Client: The target is a zinc-responsive transcriptional regulator from Pirellulaceae: MSVDERQAKPRFIDMLRVGEAADFLGVCKETLRNWDRSGKLVPKRNPVTGYRYYKQEDLERFFKKVVEERGDA

The starting antibody Fv, numbered sequentially along each chain, is: VH: EVQLVESGGGLVQPGGSLRLSCAASGFTLSSYYMHWVRQAPGKGLEWVASISSGGGSTSYADSVKGRFTISADTSKNTAYLQMNSLRAEDTAVYYCARGLNYELLDLSPGLKLFYYWGQGTLVTVSS VL: DIQMTQSPSSLSASVGDRVTITCRASQSIIYSLAWYQQKPGKAPKLLIYSASILRSGVPSRFSGSRSGTDFTLTISSLQPEDFATYYCQQMYSYPLTFGQGTKVEIK

Co-folded model of the target and the binder:
Amino acid sequence: MSVDERQAKPRFIDMLRVGEAADFLGVCKETLRNWDRSGKLVPKRNPVTGYRYYKQEDLERFFKKVVEERGDA
Amino acid sequence: EVQLVESGGGLVQPGGSLRLSCAASGFTLSSYYMHWVRQAPGKGLEWVASISSGGGSTSYADSVKGRFTISADTSKNTAYLQMNSLRAEDTAVYYCARGLNYELLDLSPGLKLFYYWGQGTLVTVSS
Amino acid sequence: DIQMTQSPSSLSASVGDRVTITCRASQSIIYSLAWYQQKPGKAPKLLIYSASILRSGVPSRFSGSRSGTDFTLTISSLQPEDFATYYCQQMYSYPLTFGQGTKVEIK
């Protein structure tokens, strides 16, 4: 259980790219991009490629808020 | 608080008709999908019908198509299930359920869930 | 139509046991699966949606997961109030369909 094992893991391991995140939430990718642009759900960006990455727990927290708050009268 | 109260269940003969009501409170019915789900005695759950907010779109299980009609009266905040040509197989507890807001379902169509449930009303179809 | 095959149909377990219930979809539903708990004489209650998201107020001992078309509900340490019948439901497309249910009984 070495430091090498920790250092070998990619920075974005266990994260979802925009397509996988869209599948998880059942929305289209453009919806996720709009939420990023509006500041409602902001992903991490790979600083080299610019690709969006999402933690599943952040998606769950955000979507739970949307589902439960938009369910009220 | 959100509440759904079903009524209109009872004993009816085969071939008869019955109308179930689902009185909603704590939310505006026209903003949500509403559903009927039934459970025959000792059996599992079976989806029956759904209506989109404002009454624009309906869907039915094959077992009830042509016999049952789901509707909503937004002025009374109440959903209905008109059941015609009843059969013994329709004997069940009928639950009203509220789904999610239709704007969210437009964004995420794969969220056809049953978030709030009423207590159910028993329909018995017997000679 | 999408069939949901739930297993087991029933199980007996003791308080403190880890309980696992499986639901298999006949085709891809991505993450569009919900789990419900129903106690005798009561309406079902939503526990989990989108395969893994817990509804607010549901105890953290409940969890859901997905592997392809196989979905799992896990209760990490069964409590007396968890003896109930559990149903999965695909929420992907009409006609909406449920698994046949799993009755969890006290051993």

Consultant: Every structure and outcome here is predicted, and none is measured.

Client: Does heavy-chain L111F with light-chain Y31L raise binding?

Consultant: No, predicted binding falls sharply. L111 in CDR-H3 packs against target F63, and Y31 in CDR-L1 against target D23 and F24. The variant has no reliable pose, so either mutation could be responsible.

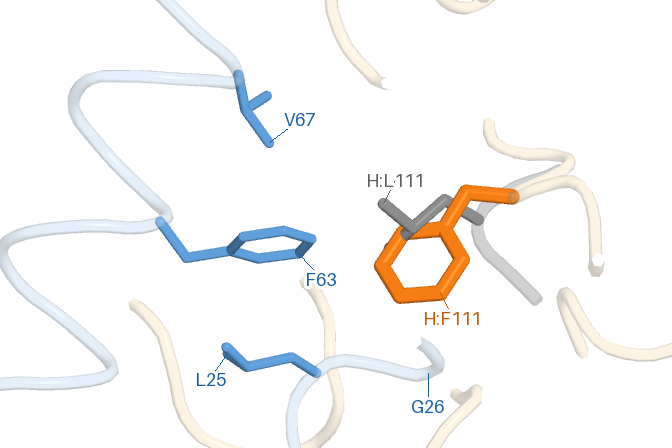
Heavy-chain L111F overlaid on the earlier pose near target F63 and V67, with the old side chain gray, the new orange and the target blue. In every panel, a dashed line is a polar contact in that particular model; only those that persist from model to model count as bonds in the text.

Client: Does the antibody bind better with heavy-chain Y32Q and light-chain Y31W/I53K?

Consultant: No, it is predicted to be far worse, with no dependable pose. Originally, Y32 hydrogen-bonds to the backbone of target G71 and D72, while I53 rests on target F24, E60 and K64. Lysine may suit that partly greasy patch poorly, but both tyrosines change too.

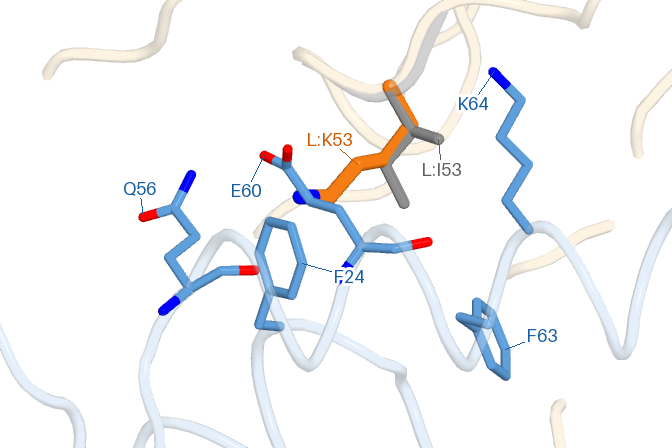
Light-chain I53K overlaid on the earlier pose near target F24, E60 and K64.

Client: Is heavy-chain P109G with light-chain S52G a favourable change?

Consultant: No, the prediction is unfavourable. S52 loses its hydrogen bond to target E60, P109 its light touch on target G26, and heavy-chain Y32 its packing on target G71. Two glycines may also loosen the loops.

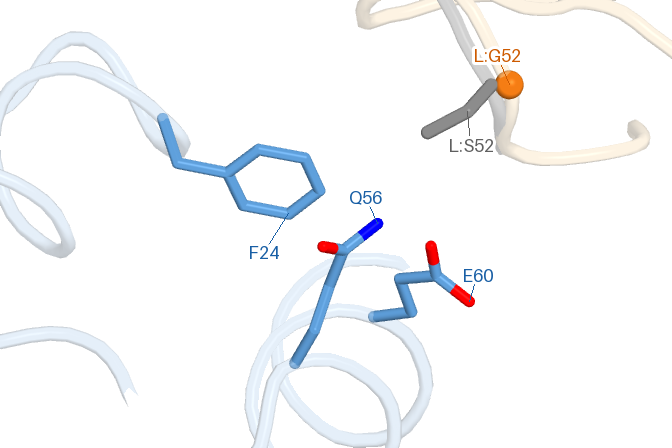
Light-chain S52G near target F24, Q56 and E60.

Client: True or false: heavy-chain Y32F/P109V/L111F favours binding over the best design so far.

Consultant: False, it is expected to disfavour binding. F32 lacks the hydroxyl for bonding to target G71 and D72, and F111 loses leucine's contact with target F63. V109 still grazes target G26. Heavy-chain L105 gains packing on target W35, apparently too little to compensate.

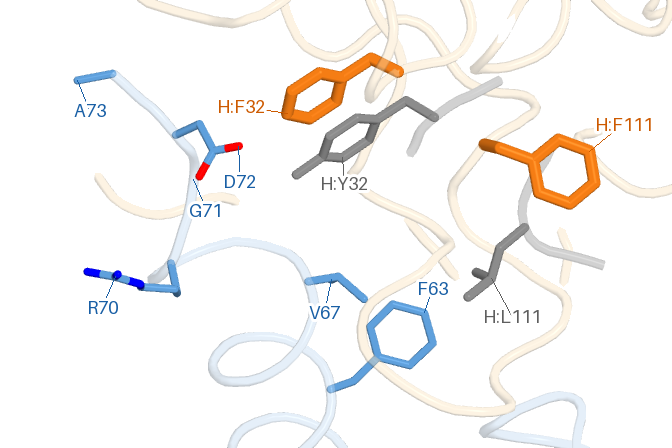
Heavy-chain Y32F and L111F near target F63, G71 and D72.

Client: Does light-chain Y31T/S56Y leave binding unchanged?

Consultant: No, computed binding drops steeply, and the pose is uncertain. Threonine probably cannot cover target D23 and F24 as the ring does. S56 hydrogen-bonds to target E68 through both backbone and side chain, an arrangement tyrosine may be too long to keep.

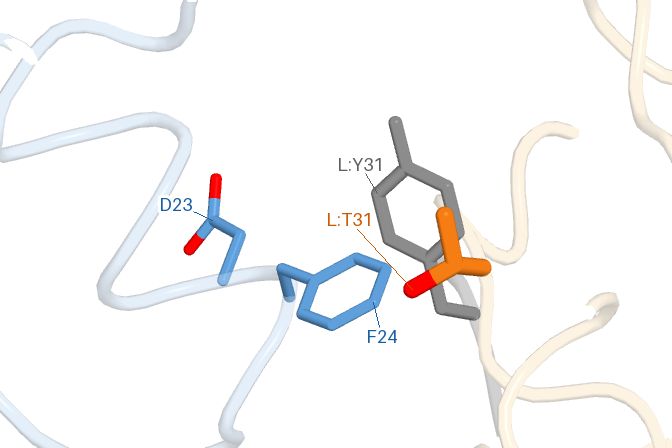
Light-chain Y31T near target D23 and F24.

Client: Does heavy-chain L111I with light-chain S56W compromise recognition?

Consultant: Yes, predicted recognition suffers, and no convincing pose emerges. Isoleucine branches earlier than leucine and may fit target F63 less well, while tryptophan removes the small hydroxyl that bonds to target E68.

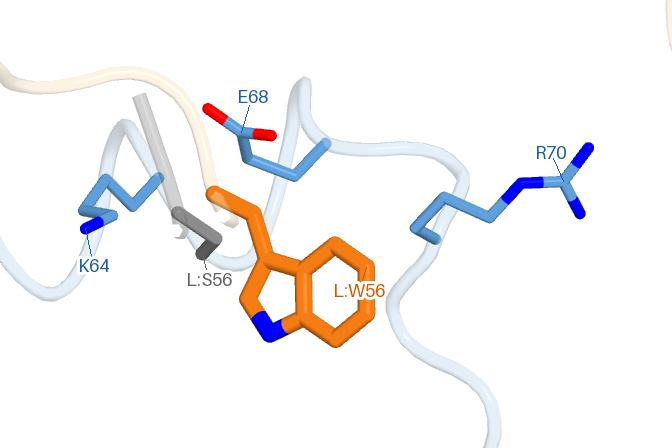
Light-chain S56W near target K64, E68 and R70.

Client: Does heavy-chain T28I/L104P with light-chain L54Y raise binding?

Consultant: No, modelled binding is much lower, without a trustworthy pose. T28 has no stable contact to lose, but L104 packs on target V67 and the L54 backbone bonds to target K64. Proline could both shrink that packing and bend CDR-H3.

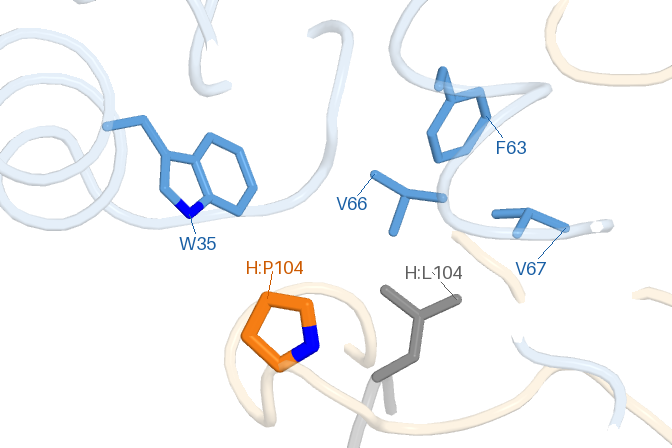
Heavy-chain L104P near target W35, F63, V66 and V67.

Client: Is binding better with heavy-chain L100H and light-chain R55N?

Consultant: No, it is predicted to be much worse, and the pose is unresolved. L100 lies against target V67, a nonpolar partner that may suit histidine less. R55 only brushes target K64 and E68, though its charge could help near the glutamate.

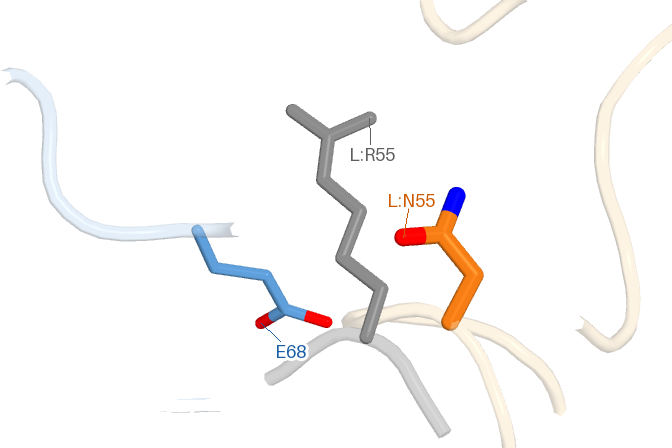
Light-chain R55N near target E68.

Client: Is heavy-chain E103D with light-chain Y31E favourable?

Consultant: No, the prediction is strongly unfavourable, with no reliable pose. Aspartate may be too short for the salt bridge from E103 to target R70. Glutamate at 31 replaces ring packing with a negative charge that target D23 could repel.

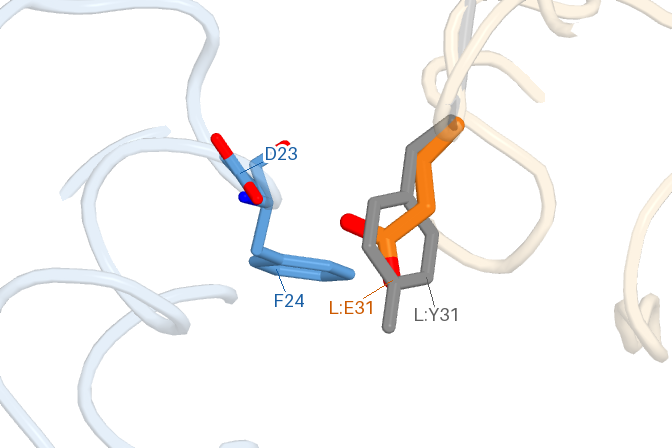
Light-chain Y31E overlaid on the earlier pose near target D23 and F24.

Client: True or false: heavy-chain G26Y with light-chain L54D/R55Y favours binding.

Consultant: False, computed binding weakens and the pose is doubtful. The binder's G26 only skims target A73, and L54 bonds to target K64 through its backbone. Adding an acid and removing arginine near target E68 may be the problem.

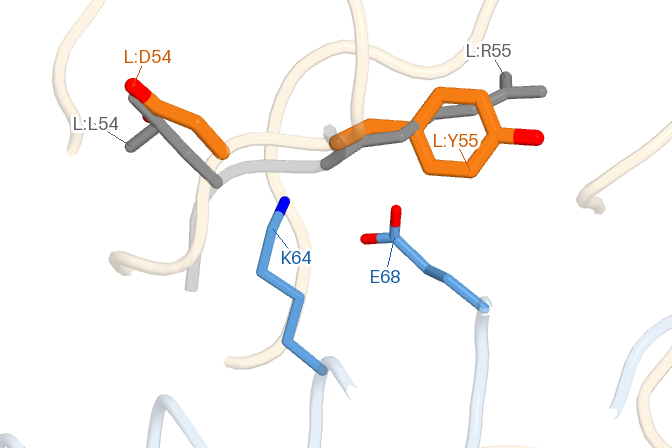
Light-chain L54D/R55Y near target K64 and E68.

Client: Does heavy-chain Y115P with light-chain S32A leave binding unchanged?

Consultant: No, predicted binding rises greatly, making this the best design so far. Y115 merely grazes target V67 and E68, whereas proline packs on V67 and may stiffen CDR-H3. Heavy-chain Y32 trades packing on target G71 for packing and a hydrogen bond with target E69, and heavy-chain V2 meets target R70. Light-chain position 32 has no stable contact either way, but an indirect contribution remains possible.

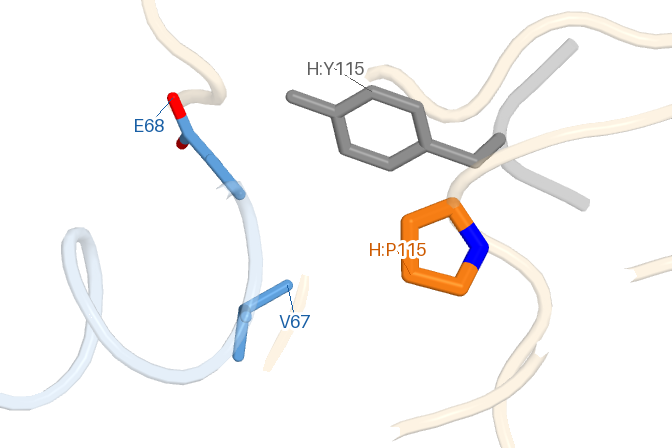
Heavy-chain Y115P near target V67 and E68.

Client: Does heavy-chain L105I/G110N with light-chain Y92D compromise recognition?

Consultant: No, predicted recognition is about the same, so the mutations are not kept. Position 105 exchanges a backbone hydrogen bond to target T31 for glancing contact with target W35 and V66. The other two positions have no lasting contact before or after.

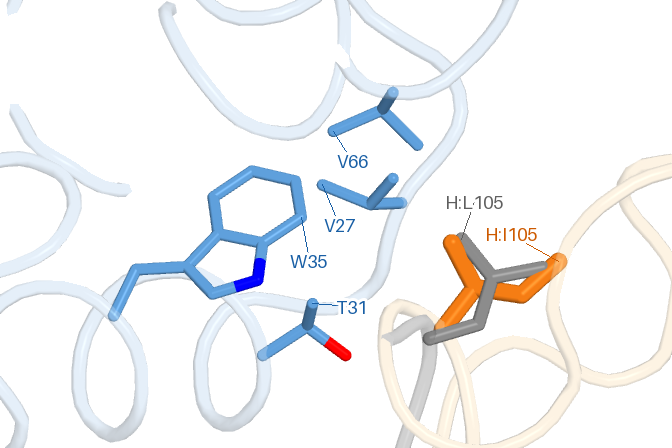
Heavy-chain L105I near target T31, W35 and V66.

Client: Does heavy-chain L100F/L107F raise binding?

Consultant: No, it lowers predicted binding. Position 100 still packs on target V67, and 107 spreads from target E30 onto C28 and N34 as well. The contacts do not explain the loss.

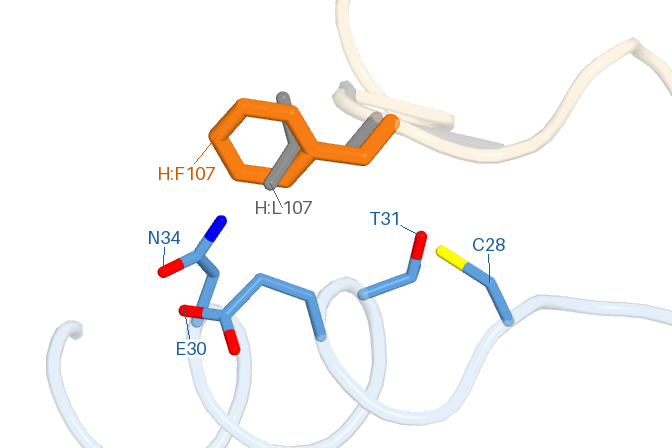
Heavy-chain L107F near target C28, E30 and N34.

Client: Is binding better with heavy-chain D106R/Y116K and light-chain M91W?

Consultant: No, it is modelled as worse. Y116's hydrogen bond to the target E68 backbone disappears, as does D106's faint contact with target N34. Position 91 has no stable contact either way. The pose shifts, and light-chain S52 bonds to target E60, but heavy-chain V2 and Y32 let go of target R70 and E69.

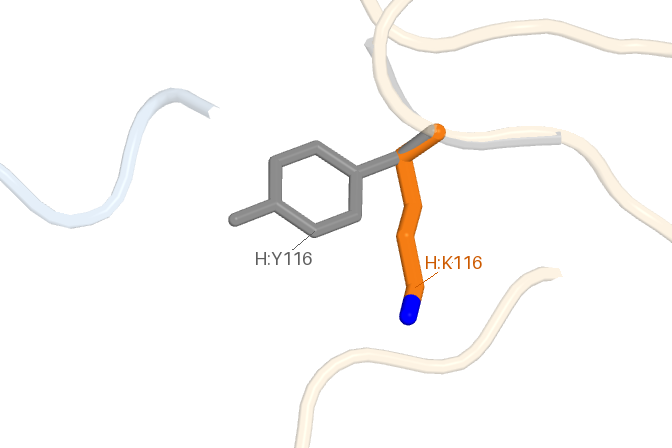
Heavy-chain Y116K, with the old binder overlaid on the new pose.

Client: Is heavy-chain N101G/G110N favourable?

Consultant: No, the prediction is unfavourable. N101 loses a marginal contact with target E69, and N110, like the glycine, finds no steady partner. Such small differences explain little, though loop shape may matter.

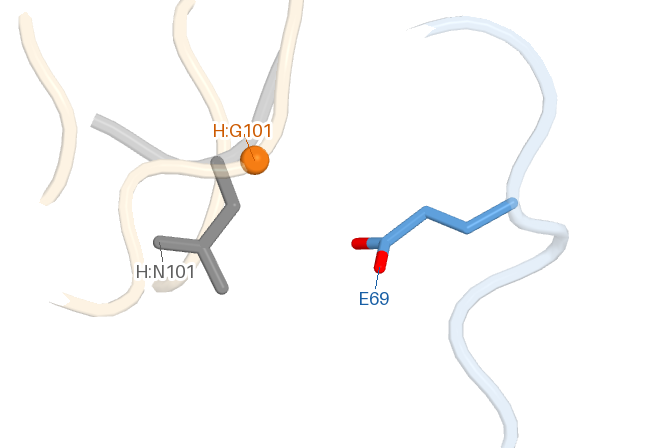
Heavy-chain N101G near target E69.

Client: True or false: heavy-chain N101G/D106K/G110N favours binding over the best design so far.

Consultant: True, predicted binding improves, and all three are kept. G101 and K106 lose light contacts with target E69 and N34, while N110 brushes target G26. The pose shifts: heavy-chain Y32 moves from target E69 to D72, heavy-chain R98 bonds to the target G71 backbone, and heavy-chain V2 leaves target R70.

Only D106K separates this from the previous step, so it makes the difference in this background. Lacking a stable contact, it presumably acts indirectly. Positive charge here is no guarantee, since the variant containing D106R fares worse.

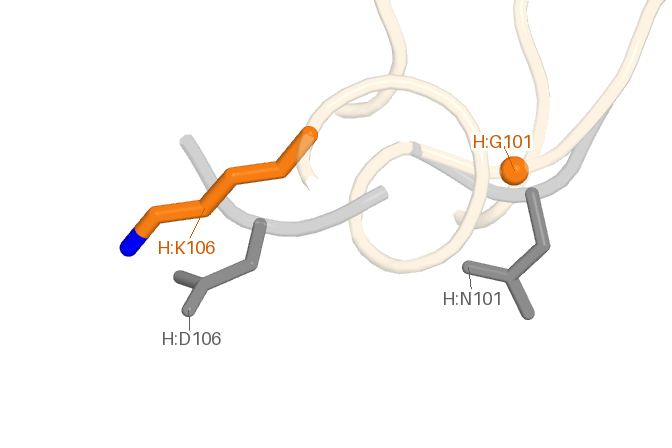
Heavy-chain N101G/D106K, with the old binder overlaid on the new pose.

Client: Which design is best overall?

Consultant: The one with heavy-chain N101G/D106K/G110N/Y115P and light-chain S32A. It has a confidently modelled interface and is predicted to bind far better than the start: VH: EVQLVESGGGLVQPGGSLRLSCAASGFTLSSYYMHWVRQAPGKGLEWVASISSGGGSTSYADSVKGRFTISADTSKNTAYLQMNSLRAEDTAVYYCARGLGYELLKLSPNLKLFPYWGQGTLVTVSS VL: DIQMTQSPSSLSASVGDRVTITCRASQSIIYALAWYQQKPGKAPKLLIYSASILRSGVPSRFSGSRSGTDFTLTISSLQPEDFATYYCQQMYSYPLTFGQGTKVEIK

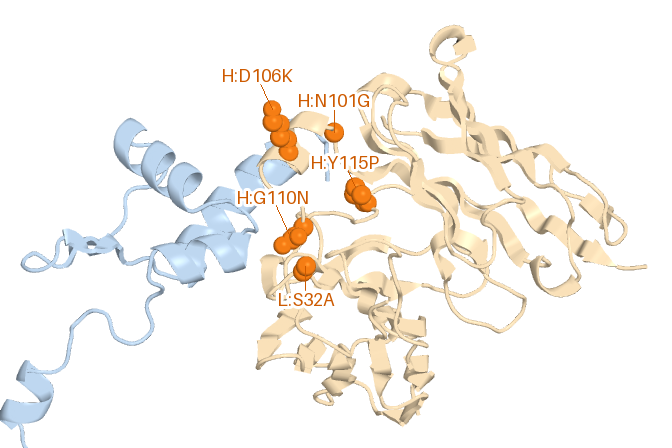
The whole final complex, with the target pale blue, the binder pale orange and side chains that differ from the start as orange spheres.

Client: What does this target want from a binder?

Consultant: The predictions favour aliphatic side chains on its hydrophobic surface: heavy-chain L104 on target V67, L107 on V27, T31 and W35, and L111 on F63, with light-chain I53 on target F24 and F63. Light-chain Y31 lays a ring over target D23 and F24, and light-chain Y49 covers V67 and E68.

Small hydroxyl groups suit the polar partners: light-chain S52 for target Q56 and E60, light-chain S56 for E68, and heavy-chain S108 for the L25 and G26 backbone. The target's tail, G71 to A73, takes hydrogen bonds from heavy-chain Y32, R98 and Y116 and light-chain R55, and packs against heavy-chain L100 and P115.

The predictions argue against replacing light-chain Y31, putting bulky rings at light-chain 56, swapping the contacting CDR-H3 leucines, or adding glycines at heavy-chain 109 and light-chain 52. Those warnings all come from combined mutations. Both gains instead come from changing positions with little or no initial contact while keeping the main contacting residues.